Q: The target is the UPF0178 protein DWB64_12290 from an unclassified Fusibacter, or possibly one domain of it: MTENTNQNARTIWIDADGCPVVKESVRIAKKHHWNAVVVKNHAVQITSDYAAVITVDTTRDAADFYIANHMKQGDVVVTGDYGLAAMALAKSGKVITNNGRYITNETIDFVLETRHENKMNRMQGKRGTKIKKRTAGDNERFTEALIELVSKMV

The starting design is an 85-residue minibinder: SEEEIRALRRLQRLARRALRLLKEAVREIREAAAGGGGPPPSEEQRELMREIYYAVKKIFRLMRRMAEELGAEDILAFLDEFESN

A model of the two together, with the target as the first chain:
């Protein structure tokens, strides 16, 4: 954790398993003088000249535990998992999903209140819960959103 | 650290709120099955409840690991109470 990090810089945390934006995240971190930490298990093969690459075991939530324990206020976590997102937000971090959407305390409050107000259609014009196929535009939206996020935090 | 304890307490409050909403949802399902409530929840509502349930379970696992490292015994007692139910 300490070899490739600047103690005065904020960090972008990436769980590499299933994350399609690892390279984009590291590139943006480097350009904006943020640290980047990529957390992976032994089955994922990722190397980086810039990011710290942390290998964790394959137990349930091992990457999430590592990120939750080591992140600091002001850090950014790349995840769509509400459990990790809630932990990151509780530690005063920021959360961005791999398609460029932010998860905030207001987002979580809205999800919890949606059951009470019976207003599900604002989740997006989606018909049902089918997972959309990732497109090239998703990478661009993520890049723009992450750049905006890290630029505003300084 | 005190910042980590404050994070655990924020998570505890969020988890309590989510559990209350899950409990209310279960009660409404039971009432709809008995013919006394409104219609049963839609598939979209059921999927949302499942997402909330899994998020709460993960939050509990993360909170327990952190509370054990910090020695936050009141948080551990809270988690024990809900995991045994």
């Amino acid at each position: 954790m300490t070899e490739n990090t600047n103690q005065n810089a904020r960090t972008i945390w990436i769980d590499a398993d299933g994350c399609p934006v690892v390279k984009e995240s590291v590139r943006i971190a480097k350009k904006h003088h943020w640290n980047a930490v990529v957390v992976k298990n032994h089955a994922v093969q990722i190397t980086s000249d810039y990011a710290a690459v942390i290998t964790v075991d394959t137990t349930r939530d091992a990457a999430d535990f590592y990120i939750a324990n080591h992140m600091k206020q002001g850090d950014v976590v790349v995840t769509g998992d509400y459990g990790l997102a809630a932990m990151a937000l509780a530690k005063s971090g920021k959360v961005i999903t791999n398609n460029g959407r932010y998860i905030t305390n207001e987002t979580i409050d809205f999800v919890l209140e949606t059951r009470h107000e019976n207003k599900m259609n604002r989740m997006q014009g989606k018909r049902g819960t089918k997972i959309k196929k990732r497109t090239a535009g998703d990478n661009e939206r993520f890049t723009e959103a992450l750049i905006e996020l890290v630029s505003k935090m300084v | 650290s005190e910042e980590e304890i404050r994070a655990l307490r924020r998570l505890q409050r969020l988890a309590r709120r989510a559990l209350r909403l899950l409990k209310e949802a279960v009660r409404e399902i039971r009432e709809a099955a008995a013919g006394g409530g409104g219609p049963p929840p839609s598939e979209e509502q059921r999927e949302l409840m499942r997402e909330i349930y899994y998020a709460v379970k993960k939050i509990f696992r993360l909170m327990r690991r952190m509370a054990e490292e910090l020695g936050a015994e009141d948080i551990l007692a809270f988690l024990d109470e809900f995991e045994s139910n």

How does it sit on the target?

A: The structures and binding changes here are all computed, not measured in a lab. Two binder helices lie against a largely helical surface. On the first, Leu11, Leu14 and Leu21 pack against the target, while Arg17 and Glu28 form salt bridges with target Asp109 and Arg115. On the second, Lys58 meets a cluster of target aspartates, and Leu62 rests against target Asp64, Phe65 and Met87. This design is our initial template, the one a mutant has to beat.

Q: The first mutant combines p.Arg17Gln and p.Ile52Thr. Arg17 pairs with target Asp109, and Ile52 packs against target Leu112. Is it a predicted upgrade or downgrade?

A: A downgrade, with no reliable pose to inspect. Glutamine lacks the charge for a salt bridge, and threonine offers less hydrophobic surface, so either substitution could be responsible.

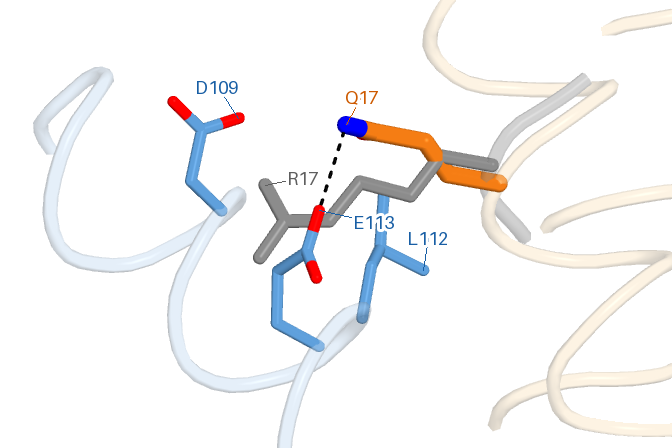
The p.Arg17Gln site near target Asp109, Leu112 and Glu113, with the old side chain gray, the new one orange and target residues blue. These views use one predicted model apiece and draw its polar contacts as dashes; the discussion ignores those that don't recur across predictions.

Q: Does p.Arg17Tyr alone, replacing that same partner of target Asp109, retain less predicted affinity than the template?

A: Yes, it retains less, and its placement is uncertain. Both neutral replacements appear in weaker mutants, suggesting that this acidic spot suits a positive charge.

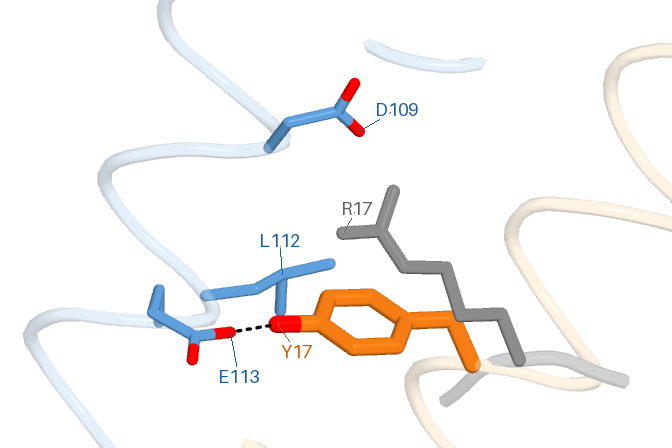
The p.Arg17Tyr site beside target Asp109, Leu112 and Glu113.

Q: Binder Met63 only grazes target Met87. How would you characterise the impact of p.Met63His on the bound state?

A: The modelled bound state is strongly destabilised, and no dependable pose emerges. So faint a contact doesn't explain this. Perhaps a polar, rigid ring disturbs the binder's own packing.

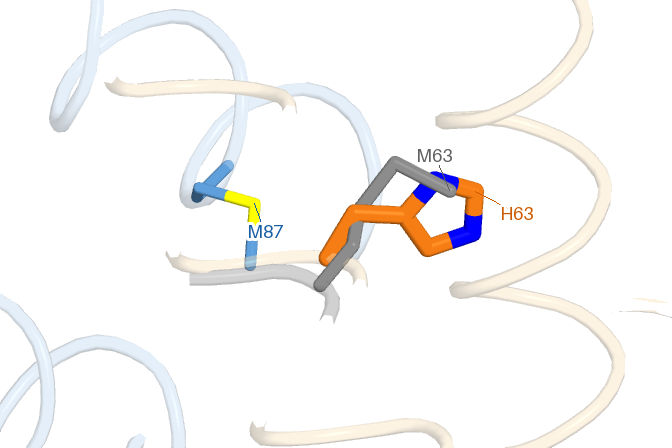
The p.Met63His site next to target Met87.

Q: Binder Leu48 brushes target Val111 and Arg115, and Met66 brushes target Ala68, Asn69 and Met87. Before I put p.Leu48Val with p.Met66Leu on the order sheet, does the pair hurt binding?

A: Yes, predicted binding suffers, and the docking becomes doubtful. Valine is less suited to helices and leucine is less flexible than methionine, but those light contacts don't reveal which matters.

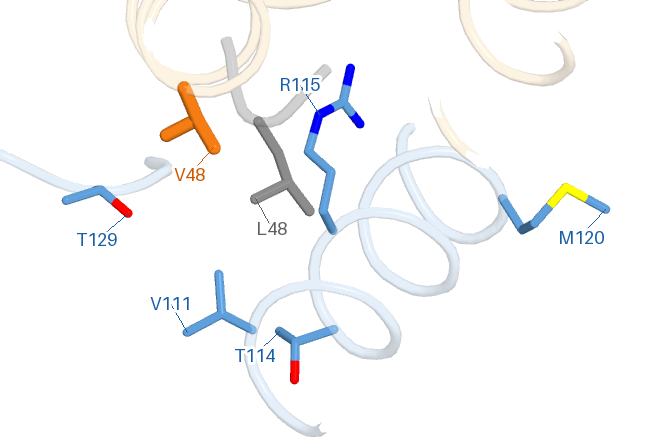
The p.Leu48Val site with target Val111, Thr114 and Arg115.

Q: Binder Glu4 and Glu69 both skim target Asn69, and Glu4 also skims target Lys91. What do p.Glu4Gln and p.Glu69Met together do to affinity?

A: They raise the predicted affinity, and both enter the template. Gln4 stays peripheral, while Met69 packs against target Phe65 and Asn69. Methionine plausibly suits that aromatic ring better than a carboxylate does, though neither substitution is assessed alone.

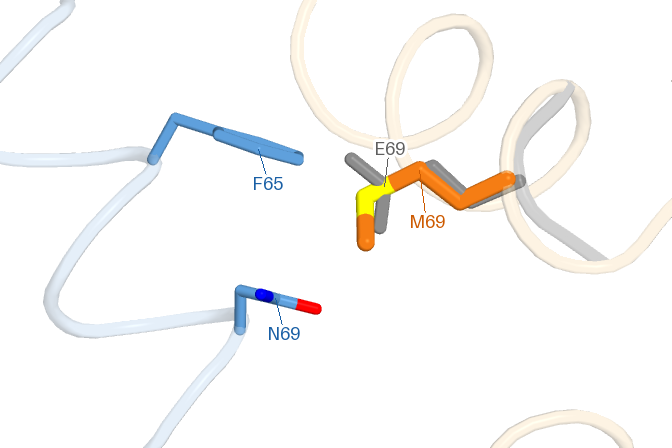
The p.Glu69Met site beside target Phe65 and Asn69.

Q: Binder Met49 leans on target Arg115, and Lys58 bridges to target Asp61, Asp64 and Asp81. Is p.Met49Tyr with p.Lys58Trp an upgrade or a downgrade?

A: A large predicted downgrade, without a trustworthy pose. Tryptophan puts a bulky, uncharged ring where lysine offsets clustered negative charge. That is a likely cause, although Tyr49 may contribute.

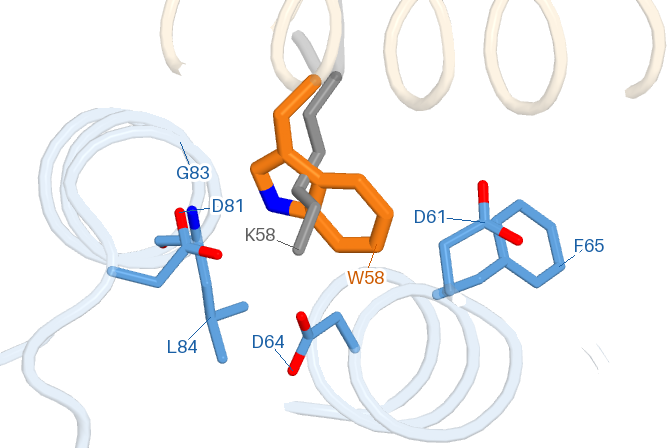
The p.Lys58Trp site among target Asp61, Asp64 and Asp81.

Q: Binder Ala25 has no lasting target contact, while Leu62 touches target Asp64, Phe65 and Met87. Does p.Ala25Leu with p.Leu62Val retain less affinity?

A: No, predicted affinity is about the same, so the template stands. Leu25 makes no steady contact, and Val62 keeps target Phe65 and Met87 while losing Asp64. A smaller hydrophobic side chain seems adequate here.

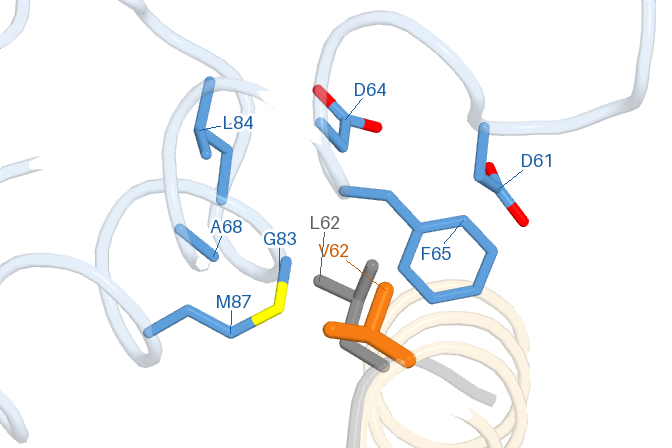
The p.Leu62Val site with target Asp64, Phe65 and Met87.

Q: Binder Arg10 packs against target Ala90 and hydrogen-bonds to its backbone, while Glu51 just reaches target Arg127. How do p.Arg10Ile and p.Glu51Tyr affect the bound state?

A: It is greatly destabilised in the prediction, leaving the binder's position unresolved. Isoleucine's side chain cannot make that hydrogen bond, and tyrosine removes a negative charge near a target arginine. Either loss may matter.

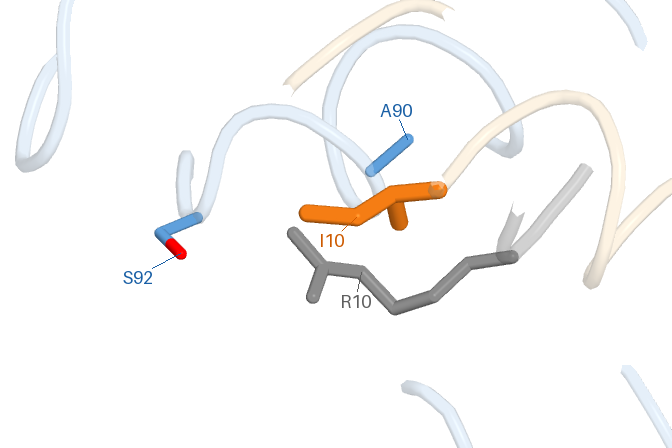
The p.Arg10Ile site beside target Ala90 and Ser92.

Q: Binder Arg61 forms a salt bridge with target Asp61 but also lies against the like-charged target Arg60. Before I order p.Arg61Val, does it hurt?

A: Yes, binding is predicted to suffer. Val61 makes only glancing contact with target Asp61. The lost salt bridge and packing apparently outweigh any relief from repulsion.

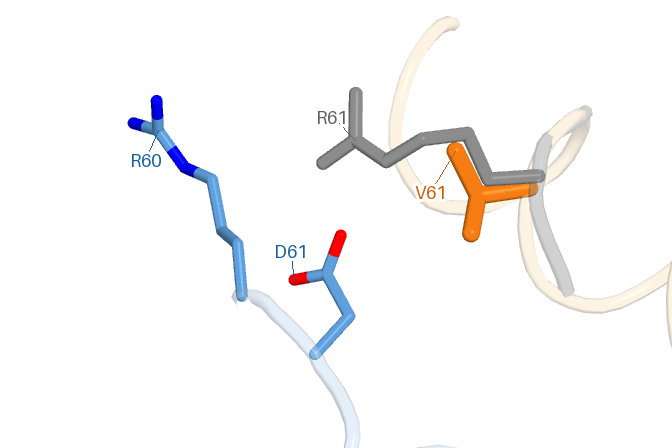
The p.Arg61Val site facing target Arg60 and Asp61.

Q: Binder Gln45 lightly touches target Asn118. What does p.Gln45Glu do to affinity?

A: It raises the computed affinity and joins the template. Glu45 packs against target Asn118 and forms a salt bridge with target Arg122, which also gains contacts with binder Glu28, Pro39 and Pro41. Glutamate and glutamine are nearly the same shape, so the charge probably draws this region together.

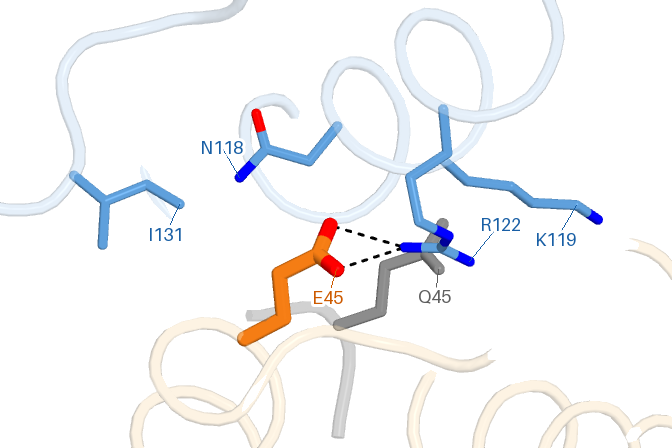
The p.Gln45Glu site with target Asn118, Lys119 and Arg122.

Q: Binder Ile59 rests on target Gly83 and Ala86, and Arg65 on target Phe65. Is p.Ile59Val with p.Arg65Ile an upgrade or a downgrade?

A: A predicted downgrade. Val59 keeps target Gly83 but loses Ala86, and Ile65 has no persistent target contact. Both side chains are shorter, so lost reach is a reasonable explanation for the pair.

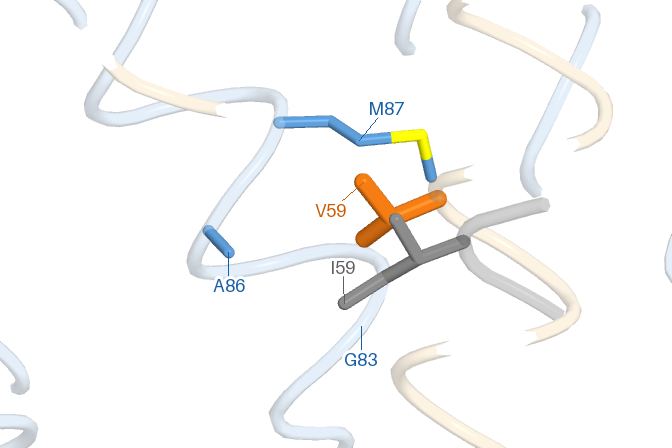
The p.Ile59Val site near target Gly83, Ala86 and Met87.

Q: Binder Glu45 engages target Asn118 and Arg122, Met49 touches target Arg115, and Lys58 meets the aspartate cluster. Does combining p.Glu45Asp, p.Met49Gln and p.Lys58Arg retain less affinity?

A: Yes, far less is predicted. Asp45 keeps its salt bridge, but Gln49 loses steady contact, and Arg58 pairs only with target Asp81, abandoning Asp61 and Asp64. Arginine's broad tip may fit the cluster less well than lysine's compact one, though the three effects are entangled.

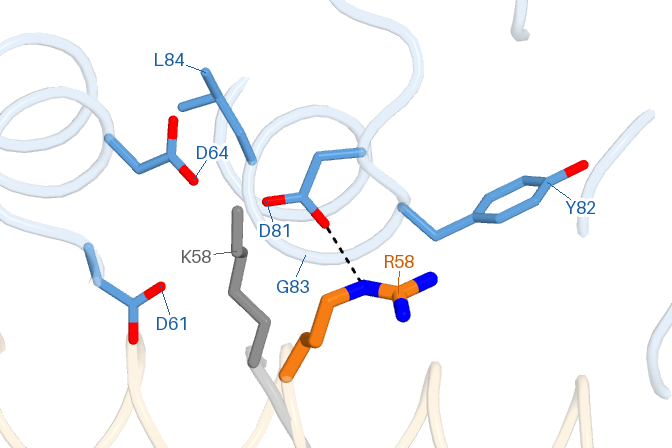
The p.Lys58Arg site among target Asp61, Asp64 and Asp81.

Q: Binder Val26 makes no regular target contact, and Leu62 now lies against target Asp64 and Phe65. What is the impact of p.Val26Gly with p.Leu62Tyr on the bound state?

A: The modelled bound state is stabilised, and both are carried forward. Gly26 stays out of the interface. Tyr62 packs against target Phe65, Ala68 and Met87 and hydrogen-bonds to target Asn69 and Lys91. Where valine seems merely adequate, tyrosine may add to the hydrophobic contact by reaching polar neighbours, but its share of the gain isn't isolated.

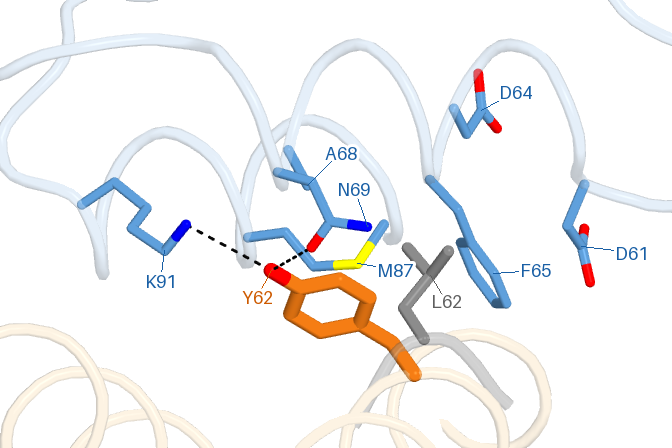
The p.Leu62Tyr site with target Phe65, Ala68, Asn69, Met87 and Lys91.

Q: Binder Ala7 touches target Ala90 and Lys91, while Phe60 has no consistent target partner. Before I order p.Ala7Gln with p.Phe60Met, do they hurt binding?

A: No, they're essentially neutral in the prediction, and the template is unchanged. Gln7 keeps both of alanine's contacts and Met60 gains none, so the pair seems to add little.

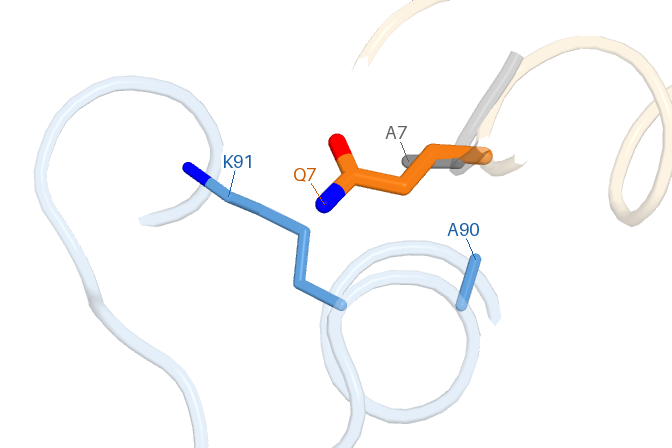
The p.Ala7Gln site beside target Ala90 and Lys91.

Q: Take p.Ala7Gln and p.Phe60Met again, adding p.Leu21Tyr. Binder Leu21 lies against target Leu112 and Arg115. What does this do to affinity?

A: It raises the predicted affinity, and all three enter the template. Tyr21 keeps both partners, while binder Glu24 gains a salt bridge with target Arg115 and Ile52 gains contact with target Val111. Since the other two substitutions are neutral together, the tyrosine probably makes the difference. Its ring may offer a broader face to both the leucine and the arginine.

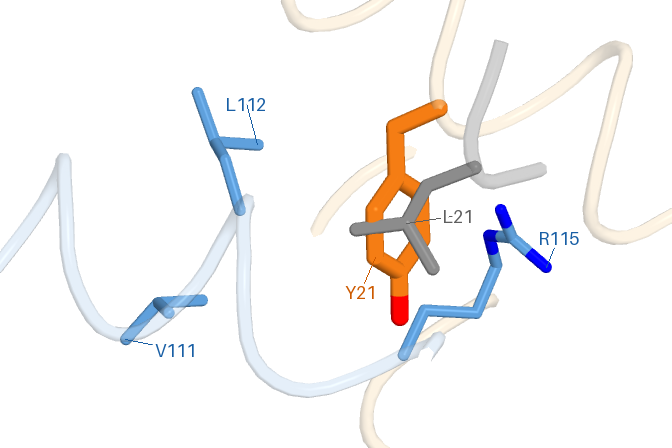
The p.Leu21Tyr site with target Val111, Leu112 and Arg115.

Q: Binder Glu45 packs against target Asn118 and Arg122 and forms a salt bridge with the latter. Is p.Glu45Asp alone an upgrade or a downgrade?

A: Neither; it is a predicted sideways move, and Glu45 stays. Asp45 loses the packing but keeps the salt bridge, suggesting that charge matters more than length. It also points to Gln49 or Arg58 as the trouble in the earlier mutant containing Asp45, although the template differs.

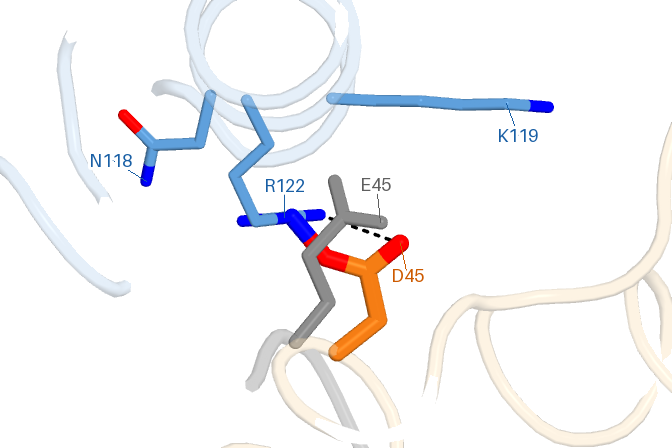
The p.Glu45Asp site near target Asn118, Lys119 and Arg122.

Q: Which design is best overall?

A: The template carrying p.Glu4Gln, p.Ala7Gln, p.Leu21Tyr, p.Val26Gly, p.Gln45Glu, p.Phe60Met, p.Leu62Tyr and p.Glu69Met. It is predicted to bind far better than the starting design, with a confidently modelled interface.

Its sequence is: SEEQIRQLRRLQRLARRALRYLKEAGREIREAAAGGGGPPPSEEERELMREIYYAVKKIMRYMRRMAEMLGAEDILAFLDEFESN

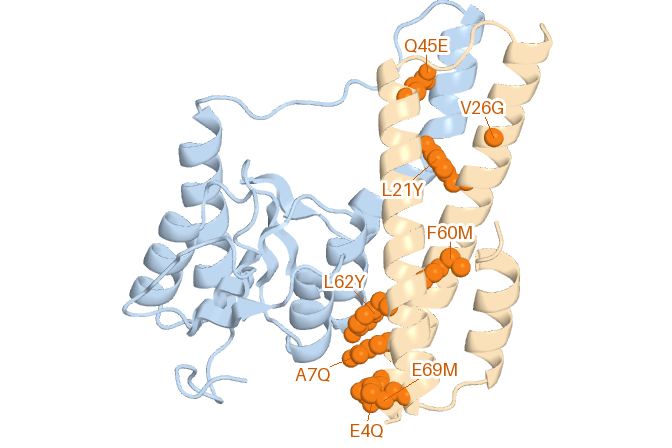
The whole final complex, with the target pale blue, the binder pale orange and side chains that differ from the start as orange spheres.

Q: What does this target want from a binder?

A: The predictions favor matched charges around a hydrophobic centre. Binder Arg17, Lys58 and Arg61 supply positive charge to target Asp109 and the aspartate cluster. Either acidic residue at binder position 45 suits target Arg122, with binder Glu24 and Glu28 engaging target Arg115.

Between them, binder Leu11, Leu14, Ile52 and Ile59 cover the nonpolar surface that includes target Ala86, Met87, Val111 and Leu112. The predictions favor tyrosine at binder position 21 and, less certainly, tyrosine at 62 and methionine at 69, near target Phe65.

They argue against removing the charge at binder positions 17 or 61, or putting histidine at 63. On evidence from combined substitutions only, they also discourage replacing binder Arg10, Met49 or Lys58, even with arginine at 58, and shortening binder Leu48, Ile52, Ile59 or Arg65.